Designing a minibinder against a QdtA cupin domain

A tryptophan in a loop is the most distinctive residue of this site, lying between a proline and a glycine just ahead of a strand. The target is a sugar 3,4-ketoisomerase QdtA cupin domain-containing protein from Rhodospirillales. All structures and binding outcomes here were predicted computationally, not measured.

Target sequence: MSGPALITLPEFRDERGALAFAETPGHFPFEVRRVFFMYELPEGGHRGGHAHRTCHQGILCLHGSLDLSVISPWGRASFTLDSPRLALHLPPLSWVDITVRRPDSVCLVLASHAYDPADYVNDRGEFDALIA

Starting binder, a helical protein of 87 residues: NELTPEARELFREVFELARKIAREGKEKGIPQQDVQQAYFNIGDAVVKAYPSLAPIAFRQFRKMQDKKEENGGNMELSDEDIEEILQ

Folding the sequences together gives this model.
Amino acid sequence: MSGPALITLPEFRDERGALAFAETPGHFPFEVRRVFFMYELPEGGHRGGHAHRTCHQGILCLHGSLDLSVISPWGRASFTLDSPRLALHLPPLSWVDITVRRPDSVCLVLASHAYDPADYVNDRGEFDALIA
Amino acid sequence: NELTPEARELFREVFELARKIAREGKEKGIPQQDVQQAYFNIGDAVVKAYPSLAPIAFRQFRKMQDKKEENGGNMELSDEDIEEILQ
């Protein structure tokens, strides 16, 4: 069982700008079935506050900066996403809290499963028991 | 669960390796979050090699991460830190 992992995505840059991409499986250890994103995020805002039972996620910051605090069976870890080519893979049983560090940040999430409310763990006590 | 002598020695080696990686990463200017990923890779390798130790490995790594947080995020464990984690 792997812990949270940073992934640096390939980028091509020239005078017209930059292109970064992710391919699955490959850059992430799962196939993507759902993409969602949060935008116009205010500095100091908070997102997450849950974990997933079976779903894998890849989290990217397409603009701005995000600080992520993750708790998993391996313990606590902190990550900063401040480049659009940097991603964080969250395996199942990763409790994530996201703090927005710059105004108008954009958070993109790639997920291995479609939306399933039964897959969410929203209670921290329940999460702690699951990984004990 | 109390560590057997064999498991205690294994995790001592694991934590000494983790300290070496932290020290070398600092010397080379490697970001702390990349060092953290190396720690998770070590934990995964231990569980793959010794699947029956998985619950113990998670507990030992959680103790290591707690010690790191007590030390203000400093990833370089002292000898005392390692002995406390191993109990």

The binder's second helix lay along the target's N-terminal stretch and the strand around Ala77, while its third helix met the target's Pro73 and Trp74. Each round made its swaps in the current lead, initially this starting design, and was judged against it.

Round 1 combined F40R, A57L and R62N. Phe40 had rested on the target's Pro4, Trp74 and Ala77, Ala57 on Trp74, and Arg62 had hydrogen-bonded to the Pro73 and Ile131 backbones. All told, the variant was predicted to bind far more weakly. No reliable pose emerged, possibly because a charge had entered a nonpolar patch.

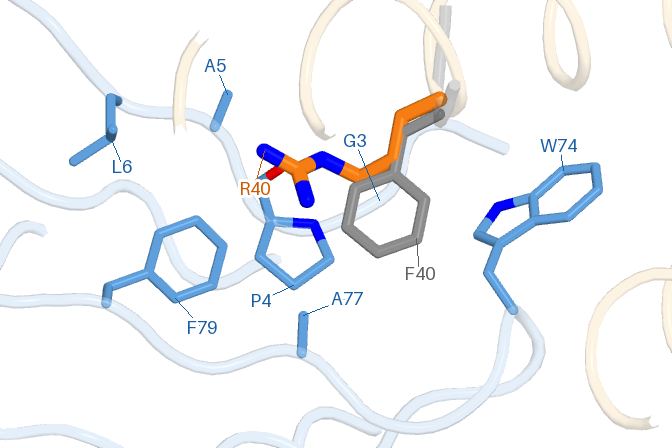
F40R overlaid on the earlier pose near Pro4, Trp74 and Ala77, with the old side chain gray, the new orange and target residues blue. Throughout, dashed lines are the polar contacts of just the one model drawn; some don't hold up in repeat predictions, and the text doesn't count them.

Round 2 paired F40D, at that same phenylalanine, with D44V, whose aspartate touched the target's Ser2. The thing to know is that the pair greatly weakened the modelled interaction. The binder found no clear placement; burying a carboxylate beside Trp74 would probably be costly.

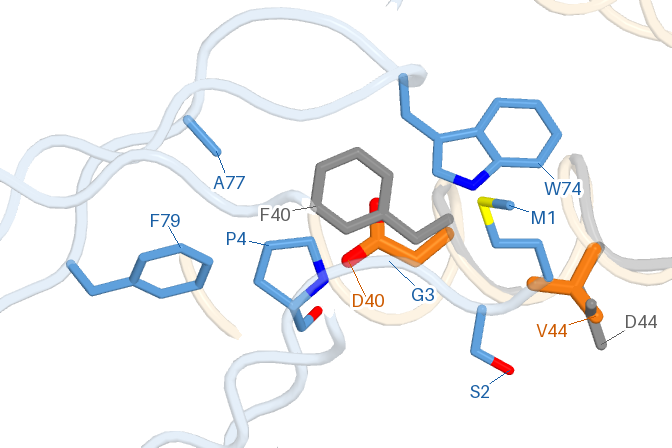
F40D and D44V overlaid on the earlier pose near target Ser2, Pro4 and Trp74.

Round 3 tried D34I, where aspartate grazed the target's Leu6, and F40L, again beside Trp74. With these introduced, the predicted complex was much weaker. Its geometry was uncertain. Leucine is nonpolar too, so position 40 may need a broad ring, though D34I could share the blame.

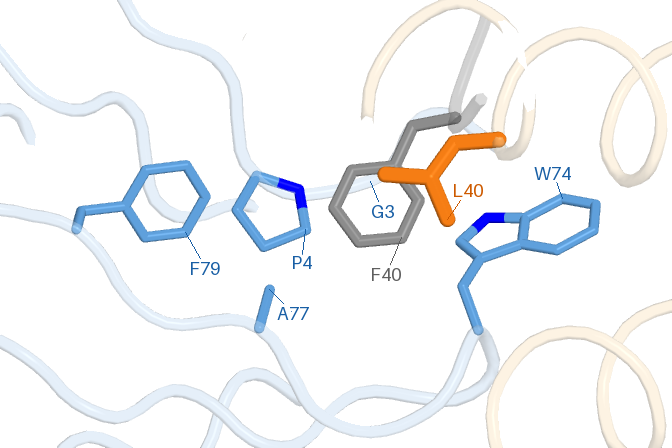
F40L overlaid on the earlier pose near target Pro4, Trp74 and Ala77.

Round 4 brought G43W and Q65Y. Gly43 had brushed the target's Trp74, and Gln65 its Trp74, Gly75 and Arg76. Overall, the variant was expected to bind far more weakly. It had no dependable pose, perhaps because the added rings lacked room.

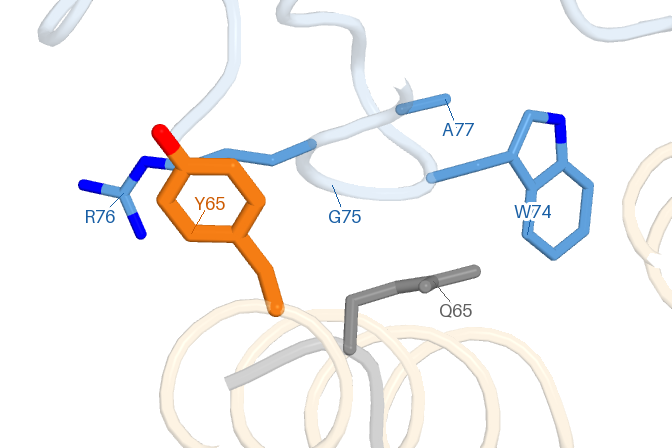
Q65Y overlaid on the earlier pose near target Trp74, Gly75 and Arg76.

Round 5 made D44N, R62P and D66N, replacing residues that met the target's Ser2, Pro73 and Ile131, and, faintly, Arg76, respectively. These swaps sharply weakened the predicted interaction. The docking was unresolved. Proline could have distorted the third helix while removing the arginine's hydrogen bonds.

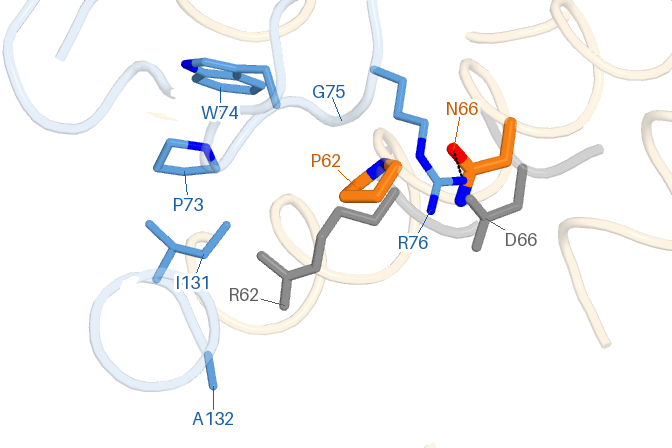
R62P and D66N near target Pro73, Arg76 and Ile131.

Round 6 joined E27K, outside the interface, with Q65T, where glutamine skimmed the target's Trp74 to Arg76. Once these were introduced, the modelled complex was much weaker. There was no trustworthy pose to explain why.

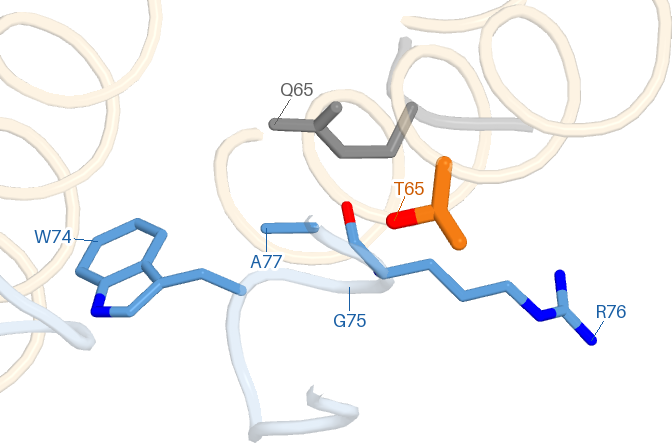
Q65T overlaid on the earlier pose near target Gly75 and Arg76.

Round 7 joined Y50N, at a loop tyrosine with no lasting target contact, with Q65T, at that same glutamine. All told, this variant was predicted to bind far more strongly, and it became the current lead. Thr65 settled against the target's Gly75 and Arg76 and hydrogen-bonded to the Arg76 backbone. The binder's Gln36 gained a bond to the Ser78 backbone and Glu69 reached Arg76, while Phe40 left Pro4. A short polar side chain plausibly suits this exposed backbone, but round 6 also had Thr65, so Asn50 may have mattered despite staying clear of the target.

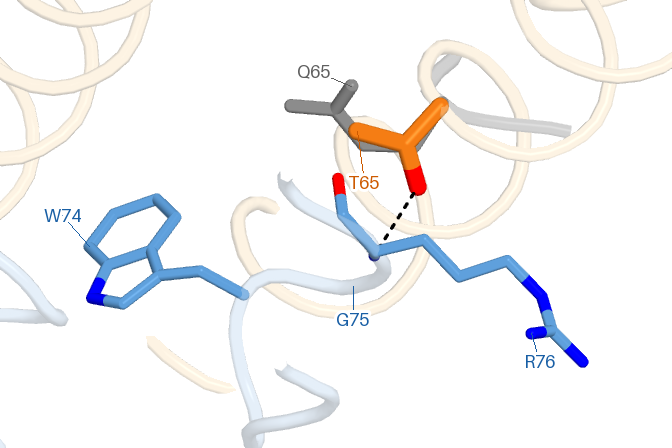
Q65T beside target Trp74, Gly75 and Arg76.

Round 8 tried D34Y, A49K and F58H. Asp34 had grazed the target's Leu6, Ala49 had no steady partner, and Phe58 had covered Met1, Pro73 and Trp74. Together the swaps strengthened the predicted interaction, and all were carried into the current lead. Tyr34 now lay on Leu6, a likely nonpolar gain. His58 kept Pro73 and Trp74 but not Met1, and Lys49 made no contact. The binder's Arg62 lost its Ile131 bond, and Glu69 its hold on Arg76.

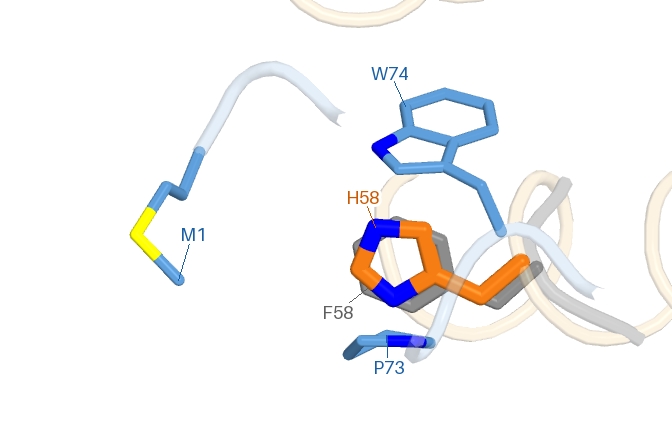
F58H near target Met1, Pro73 and Trp74.

Round 9 made D44S and T65Y, replacing residues hydrogen-bonded to the target's Ser2 and Arg76 backbone, respectively. With both introduced, the computed complex was far weaker. The new residues still touched those partners, but both bonds vanished, along with the Gly75 contact, which may explain the decline.

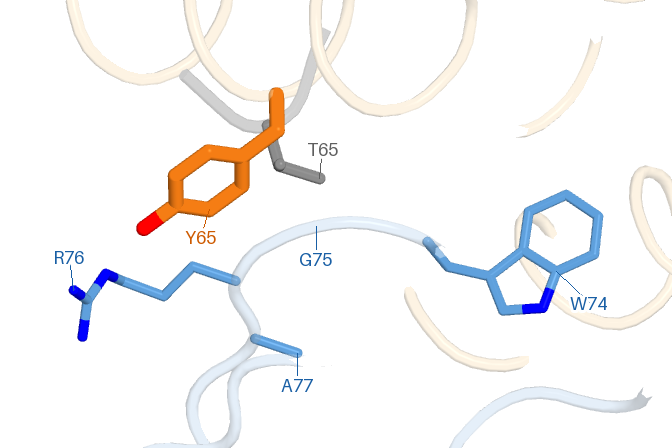
T65Y near target Gly75, Arg76 and Ala77.

Round 10 tested Q32D, V46I and A54K, all at positions without steady target contacts. On balance, predicted binding was about the same, and the current lead stayed. The replacements also remained outside the interface, presumably why they mattered little.

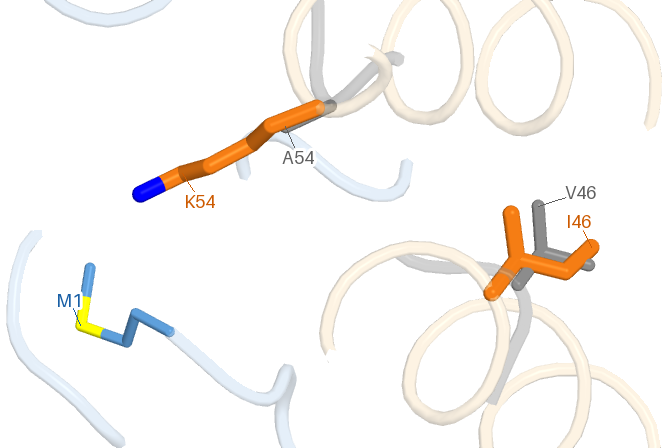
A54K and V46I, with target Met1.

Round 11 paired P55K, away from the target, with K68I, where lysine brushed its Arg76 and Ala77. The pair left the modelled interaction essentially alone and was not kept. Neither new residue engaged the target. The binder's Arg62 and Glu69 regained their lost contacts without evident benefit, suggesting these were dispensable.

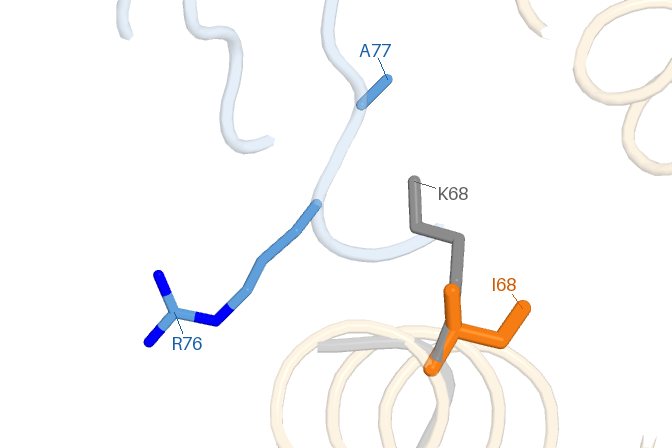
K68I near target Arg76 and Ala77.

Round 12 combined Y34F and F61L, whose original rings rested on the target's Leu6 and Trp74, respectively. When these were introduced, the predicted complex was much weaker. Both contacts survived, and Phe34 even added Leu86, so the contacts do not explain it. Leucine may have matched the tryptophan's flat ring less well.

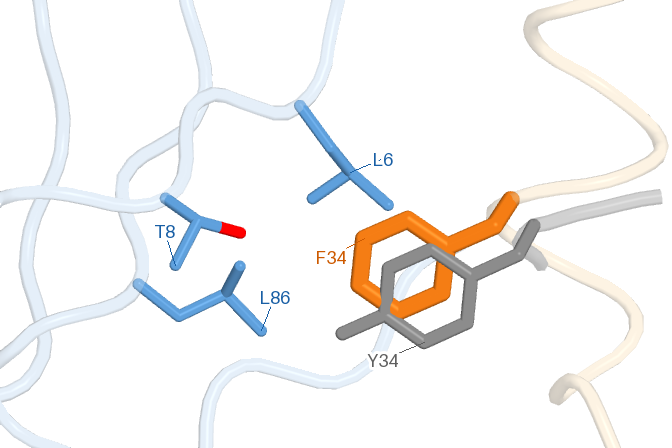
Y34F near target Leu6, Thr8 and Leu86.

Round 13 brought Q33E and I82L. Gln33 had leaned on the target's Leu6 and hydrogen-bonded to its Thr80 backbone; Ile82 lay outside the interface. All told, the variant was expected to bind far more weakly. No convincing pose remained. Glutamate adds charge and lacks glutamine's hydrogen-bond donor, a plausible mismatch here.

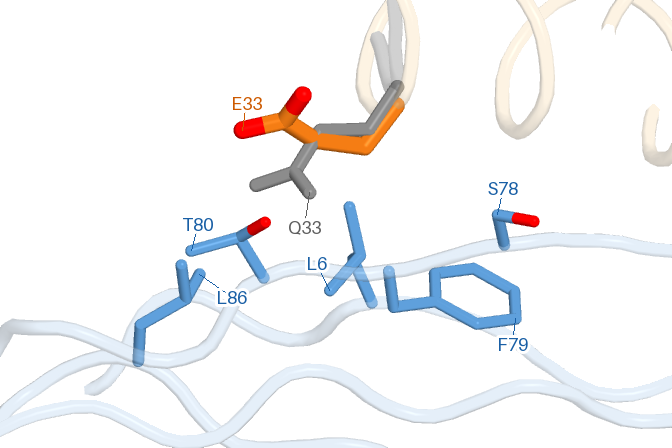
Q33E overlaid on the earlier pose near target Leu6 and Thr80.

Round 14 made V47M and H58Q, both at residues touching the target's Trp74, with His58 also on Pro73. The thing to know is that they greatly weakened the predicted interaction. Those contacts persisted, though the binder's Asp44 slipped off Ser2 and Arg62 reached Trp74. Flexible chains may cradle the tryptophan less well, but the contacts leave the cause unclear.

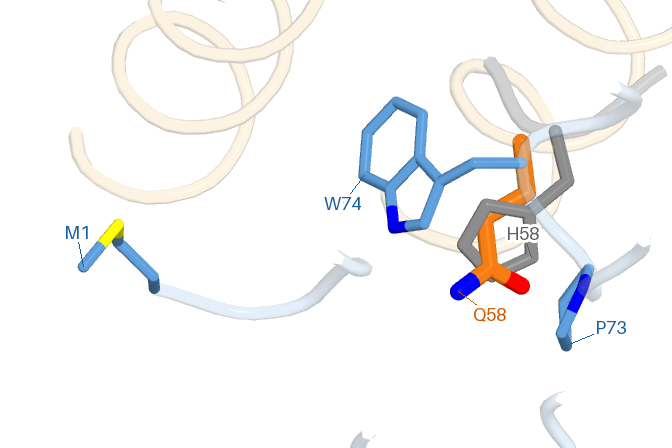
H58Q near target Met1, Pro73 and Trp74.

Round 15 tried E27K, Y39F and M75L, none at a residue in regular contact with the target. With these in place, the modelled complex was hardly different, and the current lead stood. They stayed out of contact, though the binder's Lys68 gained a bond to the Arg76 backbone. E27K seemed tolerated here, leaving round 6 unexplained.

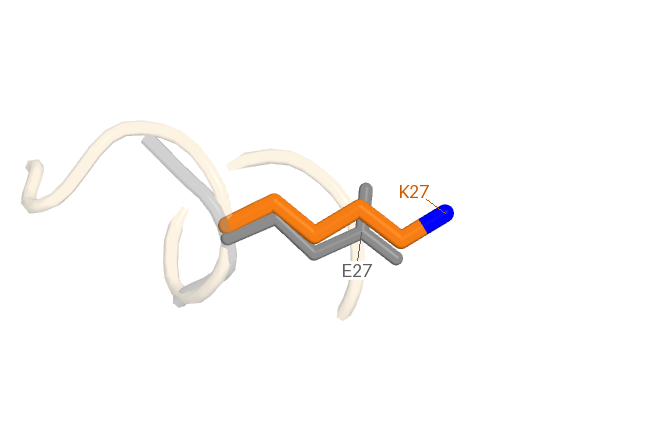
E27K, with no target residue close enough to be drawn.

Round 16 tested N1Q, L10F and A54K, likewise off the interface. Overall, the variant was predicted to bind much as before and was set aside. The new side chains found no target partner, and renewed contact between the binder's Glu69 and the target's Arg76 again seemed to add little.

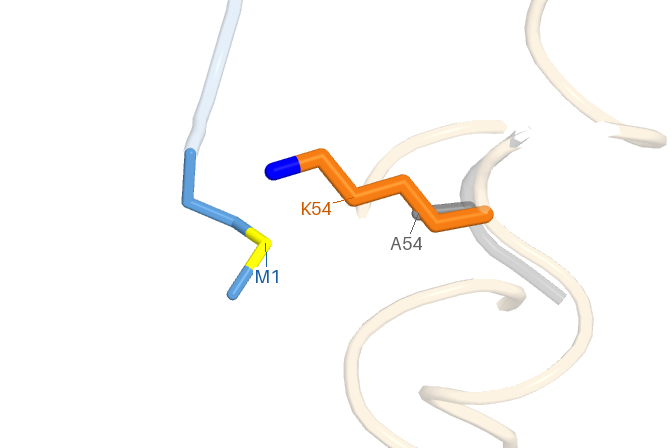
A54K, with target Met1.

Round 17 combined Q37V, F40Q and R62L. Gln37 had touched the target's Ala5 and bonded to the Leu6 backbone, Phe40 had covered Trp74 and Ala77, and Arg62 had touched Gly75 and bonded to the Pro73 backbone. These swaps severely weakened the computed interaction. No pose was credible, probably because hydrogen-bonding groups and an aromatic ring went together.

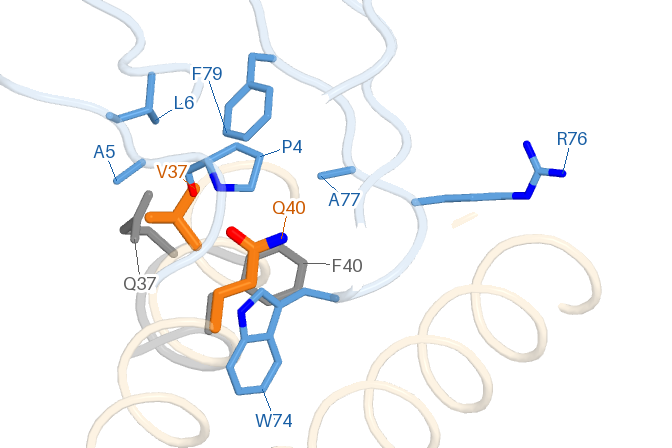
Q37V and F40Q overlaid on the earlier pose near target Ala5, Leu6 and Trp74.

Round 18 made Q33G, K68M and E69D. Gln33 had engaged the target's Leu6 and Thr80, while Lys68 and Glu69 both grazed Arg76. When these were introduced, the predicted complex was weaker. Gly33 lost the Thr80 bond and scarcely reached Leu6, and Met68 made no contact. Those losses apparently outweighed gains that included Asp69 against Arg76 and a bond from the binder's Tyr34 to Thr8.

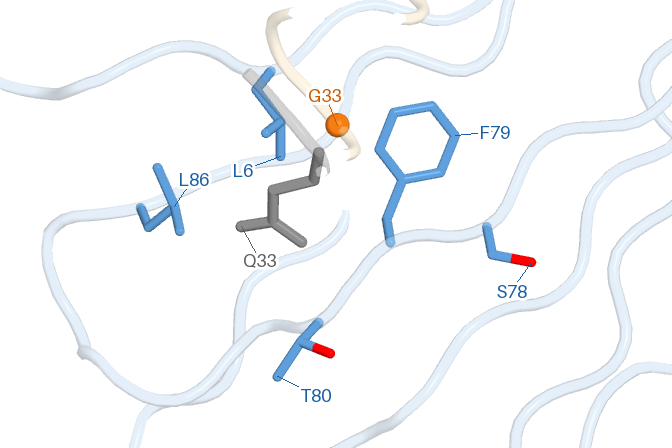
Q33G near target Leu6, Ser78 and Thr80.

The best design overall came from round 8 and carried D34Y, A49K, Y50N, F58H and Q65T. It was predicted to bind far more strongly than the start, with a confidently modelled interface.

Final binder: NELTPEARELFREVFELARKIAREGKEKGIPQQYVQQAYFNIGDAVVKKNPSLAPIAHRQFRKMTDKKEENGGNMELSDEDIEEILQ

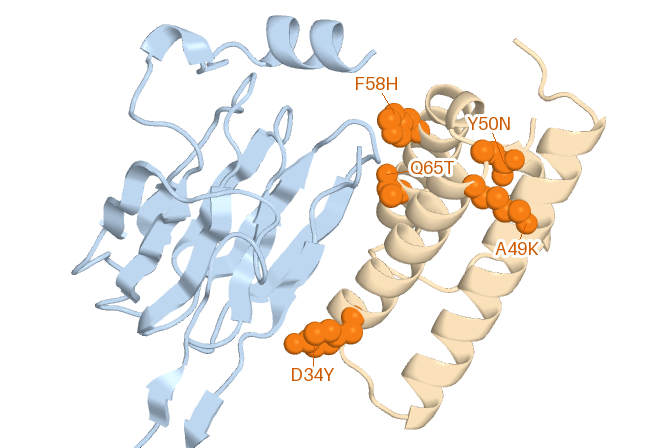
The final complex, with the target pale blue, the binder pale orange and the side chains changed from the start as orange spheres.

The predictions favor enclosing the target's Trp74 with rings at binder positions 40, 58 and 61 and small nonpolar residues at 47 and 57. Around that center, they favor polar side chains that reach target backbone: Gln33 to Thr80, Gln36 to Ser78, Gln37 to Leu6, Arg62 to Pro73 and Thr65 to Arg76. At the edges, the binder's Tyr34 covered Leu6, Asp44 bonded to Ser2, and Asp66 formed a salt bridge with Arg76.

Because swaps always came in groups, these individual preferences remain inferences. The predictions argue against replacing the binder's Phe40, adding bulky rings at 43 or 65, putting flexible chains at 47 and 58, or removing the hydrogen-bonding groups at 33, 37, 44 and 62. They also favor keeping Asn50 with Thr65, since that threonine accompanied a predicted gain only when the two arrived together.